The target is a bacterial glycerol dehydrogenase.

Target sequence: MVTDALERIVEANTYLSGIGFESSGLAAAHAIHNGFTILEECHHLYHGEKVAFGTLAQLVLQNSPMEEIETVLNFCHTVGLPVTLAQMGVKEGIDEKIQAVAKATCAEGETIHNMPFPVSAQSVHAAILTADLLGQQWLAR

Starting minibinder: MTRDERAKRVIRKLLEDNDLPPDVREVLEEVLERPISPVMQAHLGALLQSGRGVPIPDDADFLF

Here is the predicted structure of the unmutated complex.
Amino acid sequence: MVTDALERIVEANTYLSGIGFESSGLAAAHAIHNGFTILEECHHLYHGEKVAFGTLAQLVLQNSPMEEIETVLNFCHTVGLPVTLAQMGVKEGIDEKIQAVAKATCAEGETIHNMPFPVSAQSVHAAILTADLLGQQWLAR
Amino acid sequence: MTRDERAKRVIRKLLEDNDLPPDVREVLEEVLERPISPVMQAHLGALLQSGRGVPIPDDADFLF
Repeated sequence: MVTDALERIVEANTYLSGIGFESSGLAAAHAIHNGFTILEECHHLYHGEKVAFGTLAQLVLQNSPMEEIETVLNFCHTVGLPVTLAQMGVKEGIDEKIQAVAKATCAEGETIHNMPFPVSAQSVHAAILTADLLGQQWLAR
Repeated sequence: MTRDERAKRVIRKLLEDNDLPPDVREVLEEVLERPISPVMQAHLGALLQSGRGVPIPDDADFLF
């Protein structure tokens, strides 16, 4: 009985945000942003800095056209938003740290499970590392 | 007003700042040249919440 009330509260809090990118369209970006909050080296970042990288990672996760990813890379780099993990402050122990971020991103109740395709911690981990590589390659141009 | 039109209004407000670095001004102007995708709308919102001292226009809440 108490358990049923708690489940209803959890279900009521599991919903898509009202942001403008379709109801489910930024669900991964939001969850990835929240996942980065577990890393102490990211605590000094503004909300928008984590959202910017999370949205870039979502473009990779959803297999967005490379033209769209490059438009975002150019915008973010020009205006000073992070496009790499190093710019997010993540410079050491990257594989282990991003595994932890991906696990947190995919936690039960997180918004990423509202995406129109199945997601896993493995796919999120790969998407974040791929986004970081694309950002590094953009900076090296 | 559509979300595209509202996002363009926000960008035009940002461009009123005469102290924008030239490369930032150029990229904002390029964004105005075409429809603003939902992903770009999210990055515009991210810029406004990034602590770079950019004034948030009064009607920018739809980006957050």

Every structure and outcome here is a computer prediction, and none has been tested in the lab.

The first trial combines A42T, L47F and R52K. If these substitutions are made, the binder is predicted to bind the target better. On the binder's third helix, Leu47 rests against the target's Val79, while the larger Phe47 reaches Phe75 as well, a plausible gain on a hydrophobic surface. Thr42 only grazes the target's Leu26, where Ala42 was packed. In the loop after the helix, Lys52 keeps arginine's salt bridge to the target's Glu49 but loses a hydrogen bond to the Val79 backbone. No single substitution can take the credit, and all three carry forward into the parent, the best design so far.

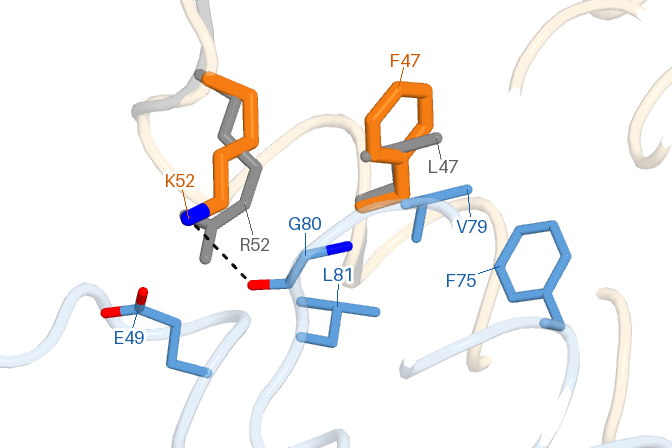
R52K and L47F near the target's Glu49, Phe75 and Val79, with old side chains in gray, new ones in orange and target residues in blue. Dashes in these pictures mark polar contacts in a single prediction; a bond that most other predictions lack is treated as absent in the text.

Next is Q49K, at the end of the third helix. All told, this variant is predicted to bind far more weakly than the parent. Gln49 makes a backbone-to-backbone hydrogen bond with the target's Gly48. Lys49 loses it and merely brushes the target's Tyr46, which may leave this end of the helix poorly anchored.

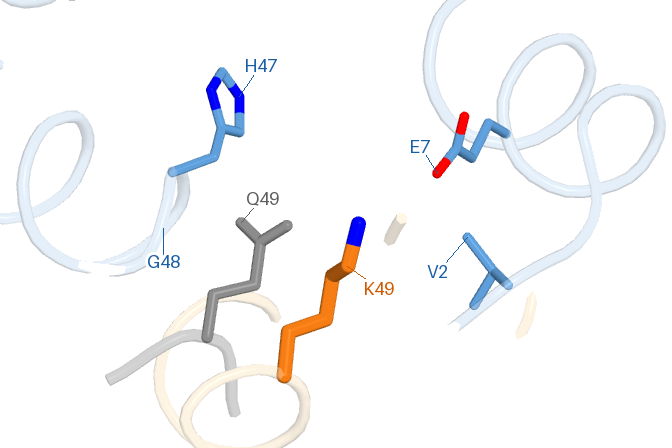
Q49K beside the target's His47 and Gly48.

Variant G51L behaves in the model as a severely compromised binder. Gly51, in the binder's loop, lies just within reach of the target's Tyr46, and with leucine there the binder cannot be placed reliably. The loop may need glycine's small size or its unusual backbone freedom.

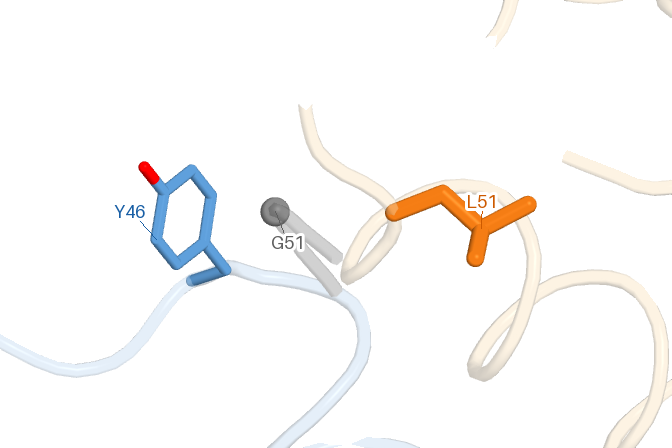
G51L laid onto the parent's pose, next to the target's Tyr46.

If M40W is made in the third helix, the binder is expected to bind much worse. Met40 lies against the target's Phe75, whereas the tryptophan variant finds no convincing position. A flexible chain probably fits here in a way that a rigid double ring cannot.

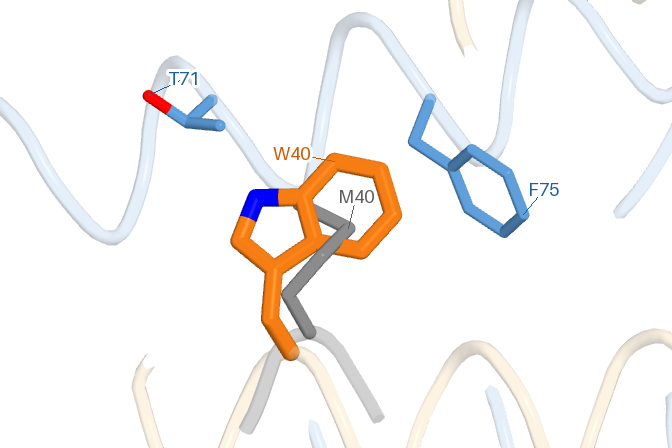
M40W with the target's Thr71 and Phe75.

The A46I variant, all told, has far weaker predicted binding. Ala46 nestles against the target's Gly48, Ala52 and Leu81, and isoleucine leaves the complex without a dependable structure. The third helix seems to run too close to the target here to admit a branched side chain.

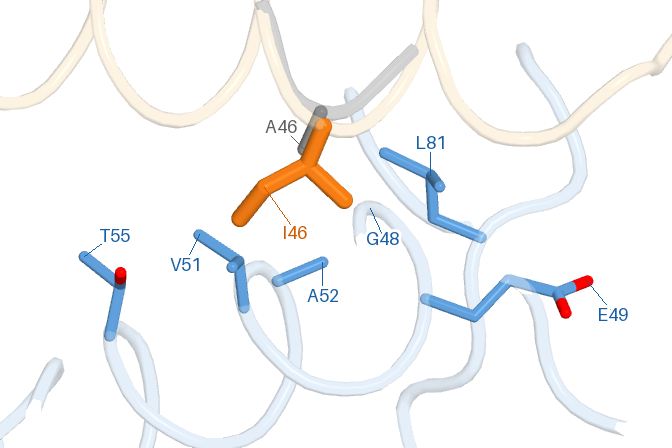
A46I laid onto the parent's pose, among the target's Gly48, Val51, Ala52 and Leu81.

The variant combining T42W, F47G and S50V is modelled as a much poorer binder, with no trustworthy placement. It removes the ring that covers the target's Phe75 and Val79, and adds bulk at two binder positions that had only glancing contacts. Any of these changes could be responsible.

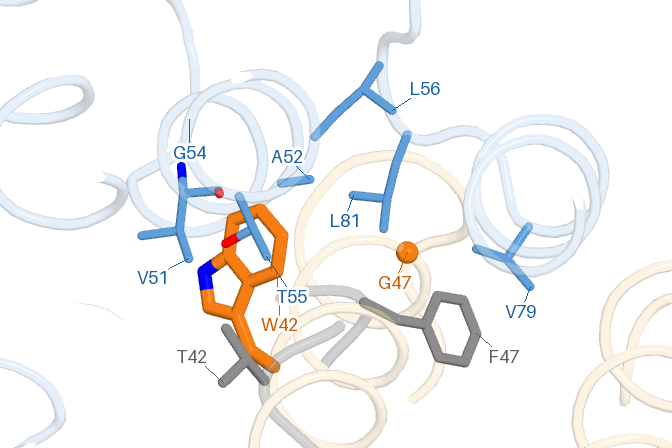
T42W and F47G laid onto the parent's pose, with the target's Val51, Thr55 and Val79.

If S50N is made alone, predicted binding is far worse. In the binder's loop, Ser50 skims the target's Tyr46, Glu49 and Leu81, while Asn50 presses against Tyr46 and Glu49. Closer contact does not explain the loss, though the loop may have trouble accommodating a larger residue.

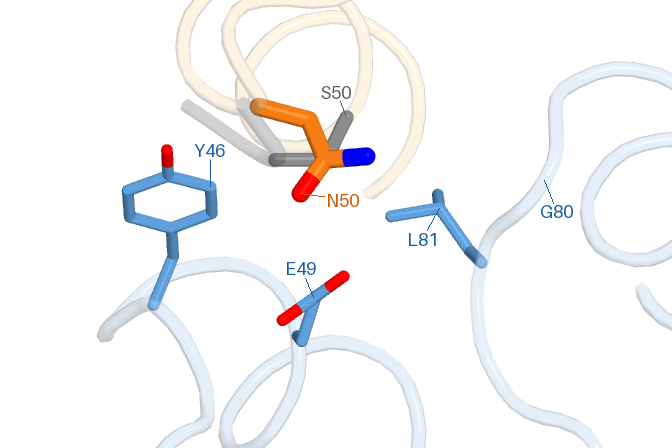
S50N near the target's Tyr46, Glu49 and Leu81.

K52Y changes the same loop. Overall, this variant is predicted to bind far more strongly, and it becomes the parent. Lys52 has a salt bridge to the target's Glu49 and a hydrogen bond to the Gly80 backbone. Tyr52 gives up both and makes only faint contact with the target's Val79. The contacts do not account for the gain, but they suggest that the salt bridge is dispensable.

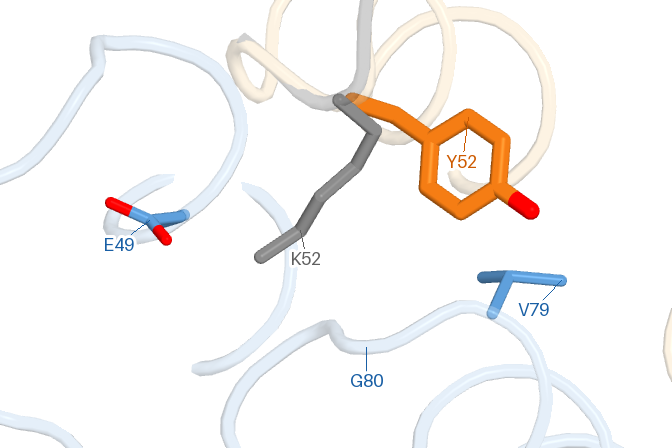
K52Y with the target's Glu49, Val79 and Gly80.

Variant H43M comes out of the prediction as an improved binder and is carried forward. His43, midway along the third helix, sits among the target's Ala52, Thr55, Val72, Phe75 and Cys76, hydrogen bonding to the Ala52 backbone. Met43 loses that bond and the Cys76 contact but keeps the other packing. This largely nonpolar pocket probably suits a pliable hydrophobic chain better than a polar ring, which is costly to pull out of water.

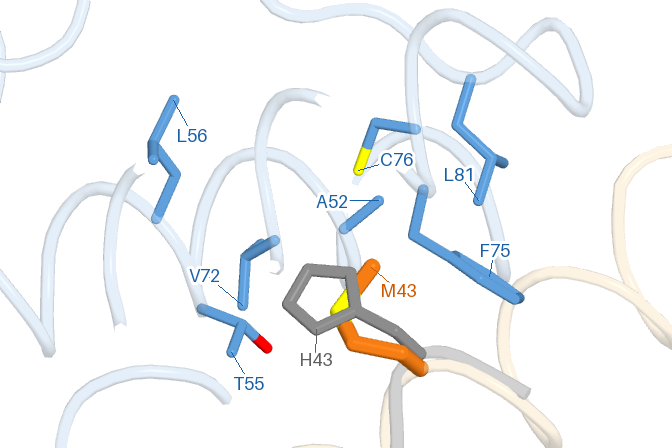
H43M among the target's Ala52, Thr55, Val72 and Phe75.

If T42N, F47Y and Q49G are made together, the binder is expected to bind worse. Asn42 adds a hydrogen bond to the target's Thr55, and Tyr47 still covers its Phe75 and Val79. The binder's Tyr52 also gains a hydrogen bond to the target's Glu49. Gly49 keeps the backbone bond to the target's Gly48 but loses glutamine's packing against His47. That loss, glycine's weak helix preference or the burial of new polar groups could outweigh the added bonds.

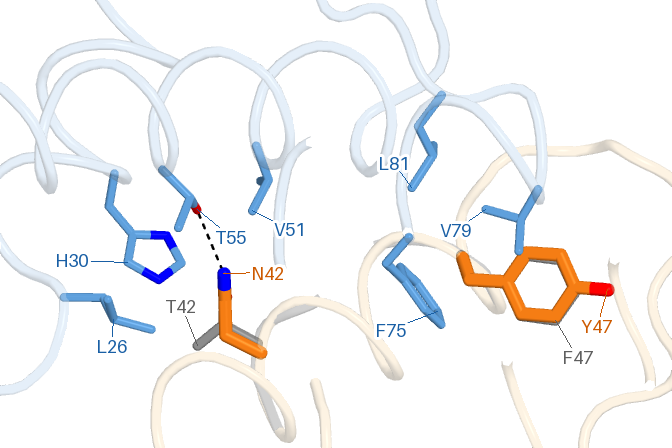
F47Y and T42N with the target's Leu26, Thr55, Phe75 and Val79.

On balance, the Q49D variant is predicted to bind about as well as the parent, which stays in place. Asp49 preserves both the backbone bond to the target's Gly48 and the packing against His47, and adds a hydrogen bond to that histidine. Since lysine lost the backbone bond, preserving the local geometry may matter more here than adding to it.

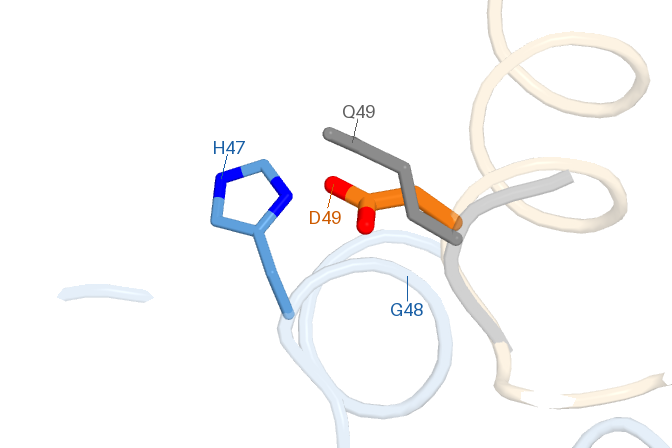
Q49D beside the target's His47 and Gly48.

On the binder's second helix, the variant carrying V24M, V27I and L28M behaves as roughly the parent's equal in the model, and is not kept. Binder residue 24 shifts from the target's Thr78 to Val79, Ile27 adds the target's Asn74, and Met28 settles against its Phe75, which Leu28 hardly reached. Larger hydrophobic residues seem to fit here without any net benefit.

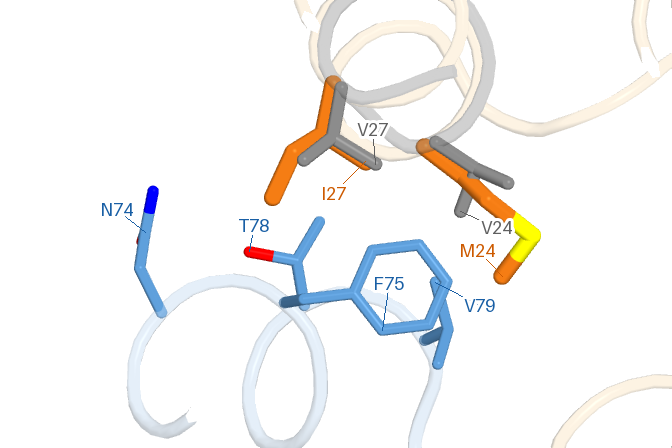
V27I and V24M with the target's Asn74, Phe75, Thr78 and Val79.

If P38Q is made, early in the third helix, predicted binding stays about the same. Gln38 leans against the target's Leu26, which proline only grazes, but the parent keeps Pro38.

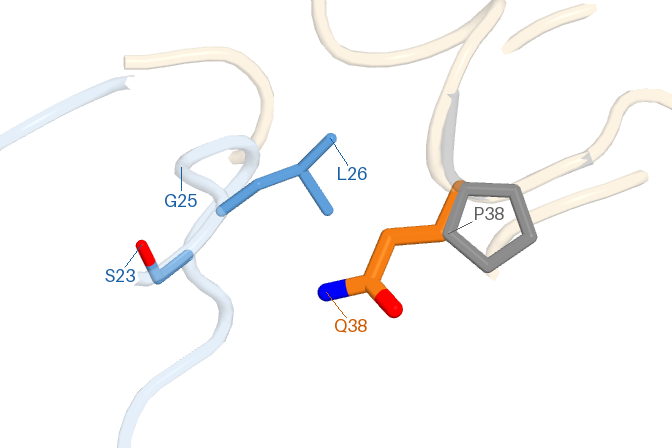
P38Q near the target's Ser23, Gly25 and Leu26, with the parent laid onto the new pose.

All told, the A46M variant is computed to bind far more weakly. Met46 touches the target's Gly48 and Val51 just as alanine does, but the binder's Gln49 loses its packing against the target's His47. As with isoleucine, the likely trouble is too much bulk where the two proteins come close.

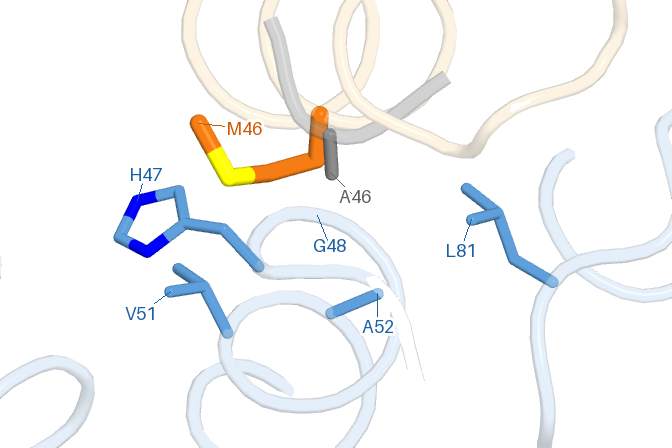
A46M with the target's His47, Gly48 and Val51.

Variant P38I is modelled as about equivalent to the parent and is set aside. Ile38 trades proline's light touch on the target's Leu26 for packing against Phe21, and the binder's Leu28 picks up the target's Phe75. With both polar and hydrophobic replacements tolerated, position 38 appears to contribute little.

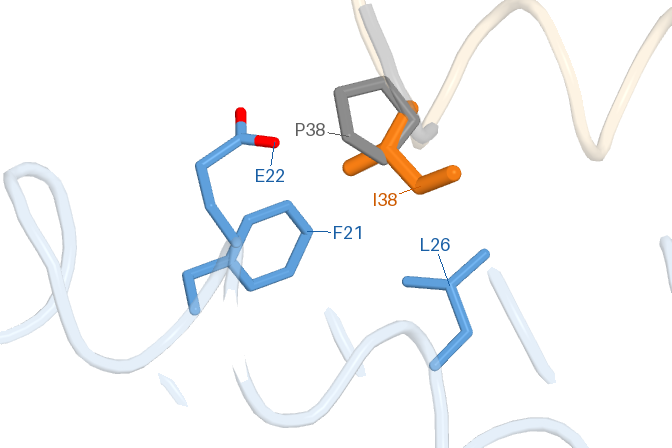
P38I near the target's Phe21, Glu22 and Leu26.

If V39H, A46M and S50T are combined, the binder is predicted to bind much worse. In the parent, Val39 rests on the target's Leu59, Ala46 fits against its Gly48 and Val51, and Ser50 makes only light contacts. The variant has no reliable bound arrangement. A46M was very damaging alone and could be enough, so this says little about the other two.

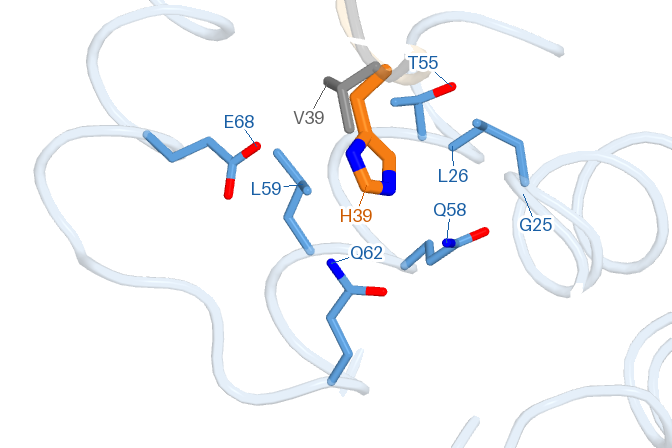
V39H laid onto the parent's pose, near the target's Gln58, Leu59 and Glu68.

Taken alone, V27I leaves predicted binding essentially unchanged, and the parent stands. Ile27 keeps valine's contacts with the target's Phe75 and Thr78 and again reaches Asn74. An extra carbon against that polar side chain apparently buys little.

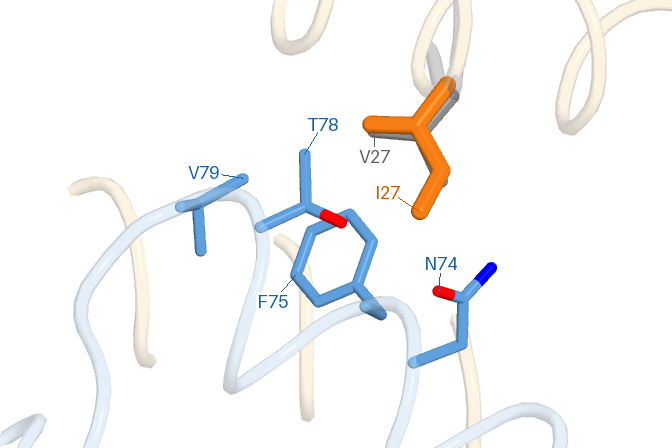
V27I with the target's Asn74, Phe75 and Thr78.

Variant V39W behaves in the prediction as a weaker binder. Where Val39 contacts the target's Leu59, Trp39 also spreads across its Phe21, Leu26, Thr55, Gln58 and Gln62 and hydrogen bonds to Glu68. Farther along the binder's helix, however, Ala46 loses the target's Val51 and Gln49 loses its His47. The big ring may gain its contacts by nudging the rest of the helix out of place.

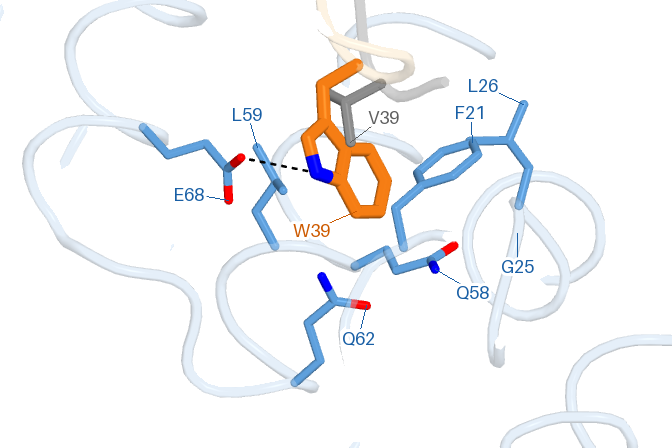
V39W among the target's Phe21, Leu26, Leu59 and Glu68.

The best design overall is the parent established by H43M, which differs from the start by A42T, H43M, L47F and R52Y. It is predicted to bind far better than the starting minibinder, and its interface is modelled with confidence.

Final sequence: MTRDERAKRVIRKLLEDNDLPPDVREVLEEVLERPISPVMQTMLGAFLQSGYGVPIPDDADFLF

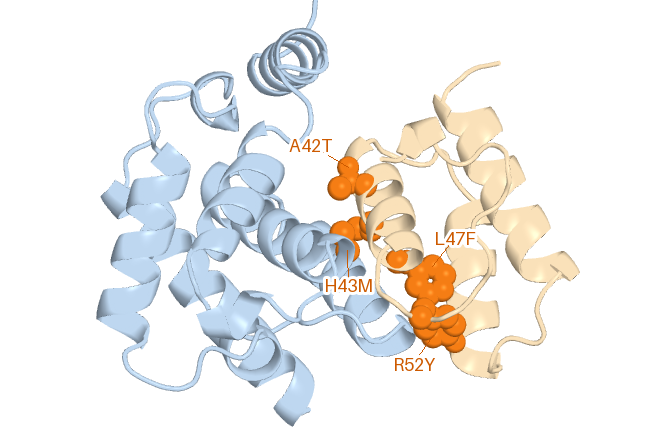
The whole final complex, with the target in pale blue, the binder in pale orange and side chains that differ from the start as orange spheres.

For this target, the predictions favor a closely seated helix with a hydrophobic face. The binder's Met43 occupies the pocket formed by the target's Ala52, Thr55, Val72 and Phe75. Its Met40 and Phe47 also gather around that phenylalanine, though Phe47 was never tested alone, while Val39 and Thr42 meet the target's Leu59 and Leu26. Binder position 49 does well with glutamine or aspartate, both of which keep the backbone bond to the target's Gly48. At binder position 52, tyrosine is strongly favored over lysine, for reasons the contacts leave open. The second helix adds Asp23, Val24 and Val27 around the target's Thr78, and the larger residues tried on that helix bring no gain.

The predictions mostly disfavor misplaced bulk. They argue for keeping the binder's Ala46, Ser50 and Gly51 small, and for avoiding tryptophan at 39 or 40 and lysine at 49. In these models, extra contacts alone do not make a better binder, and the fit of the whole helix appears to count for more.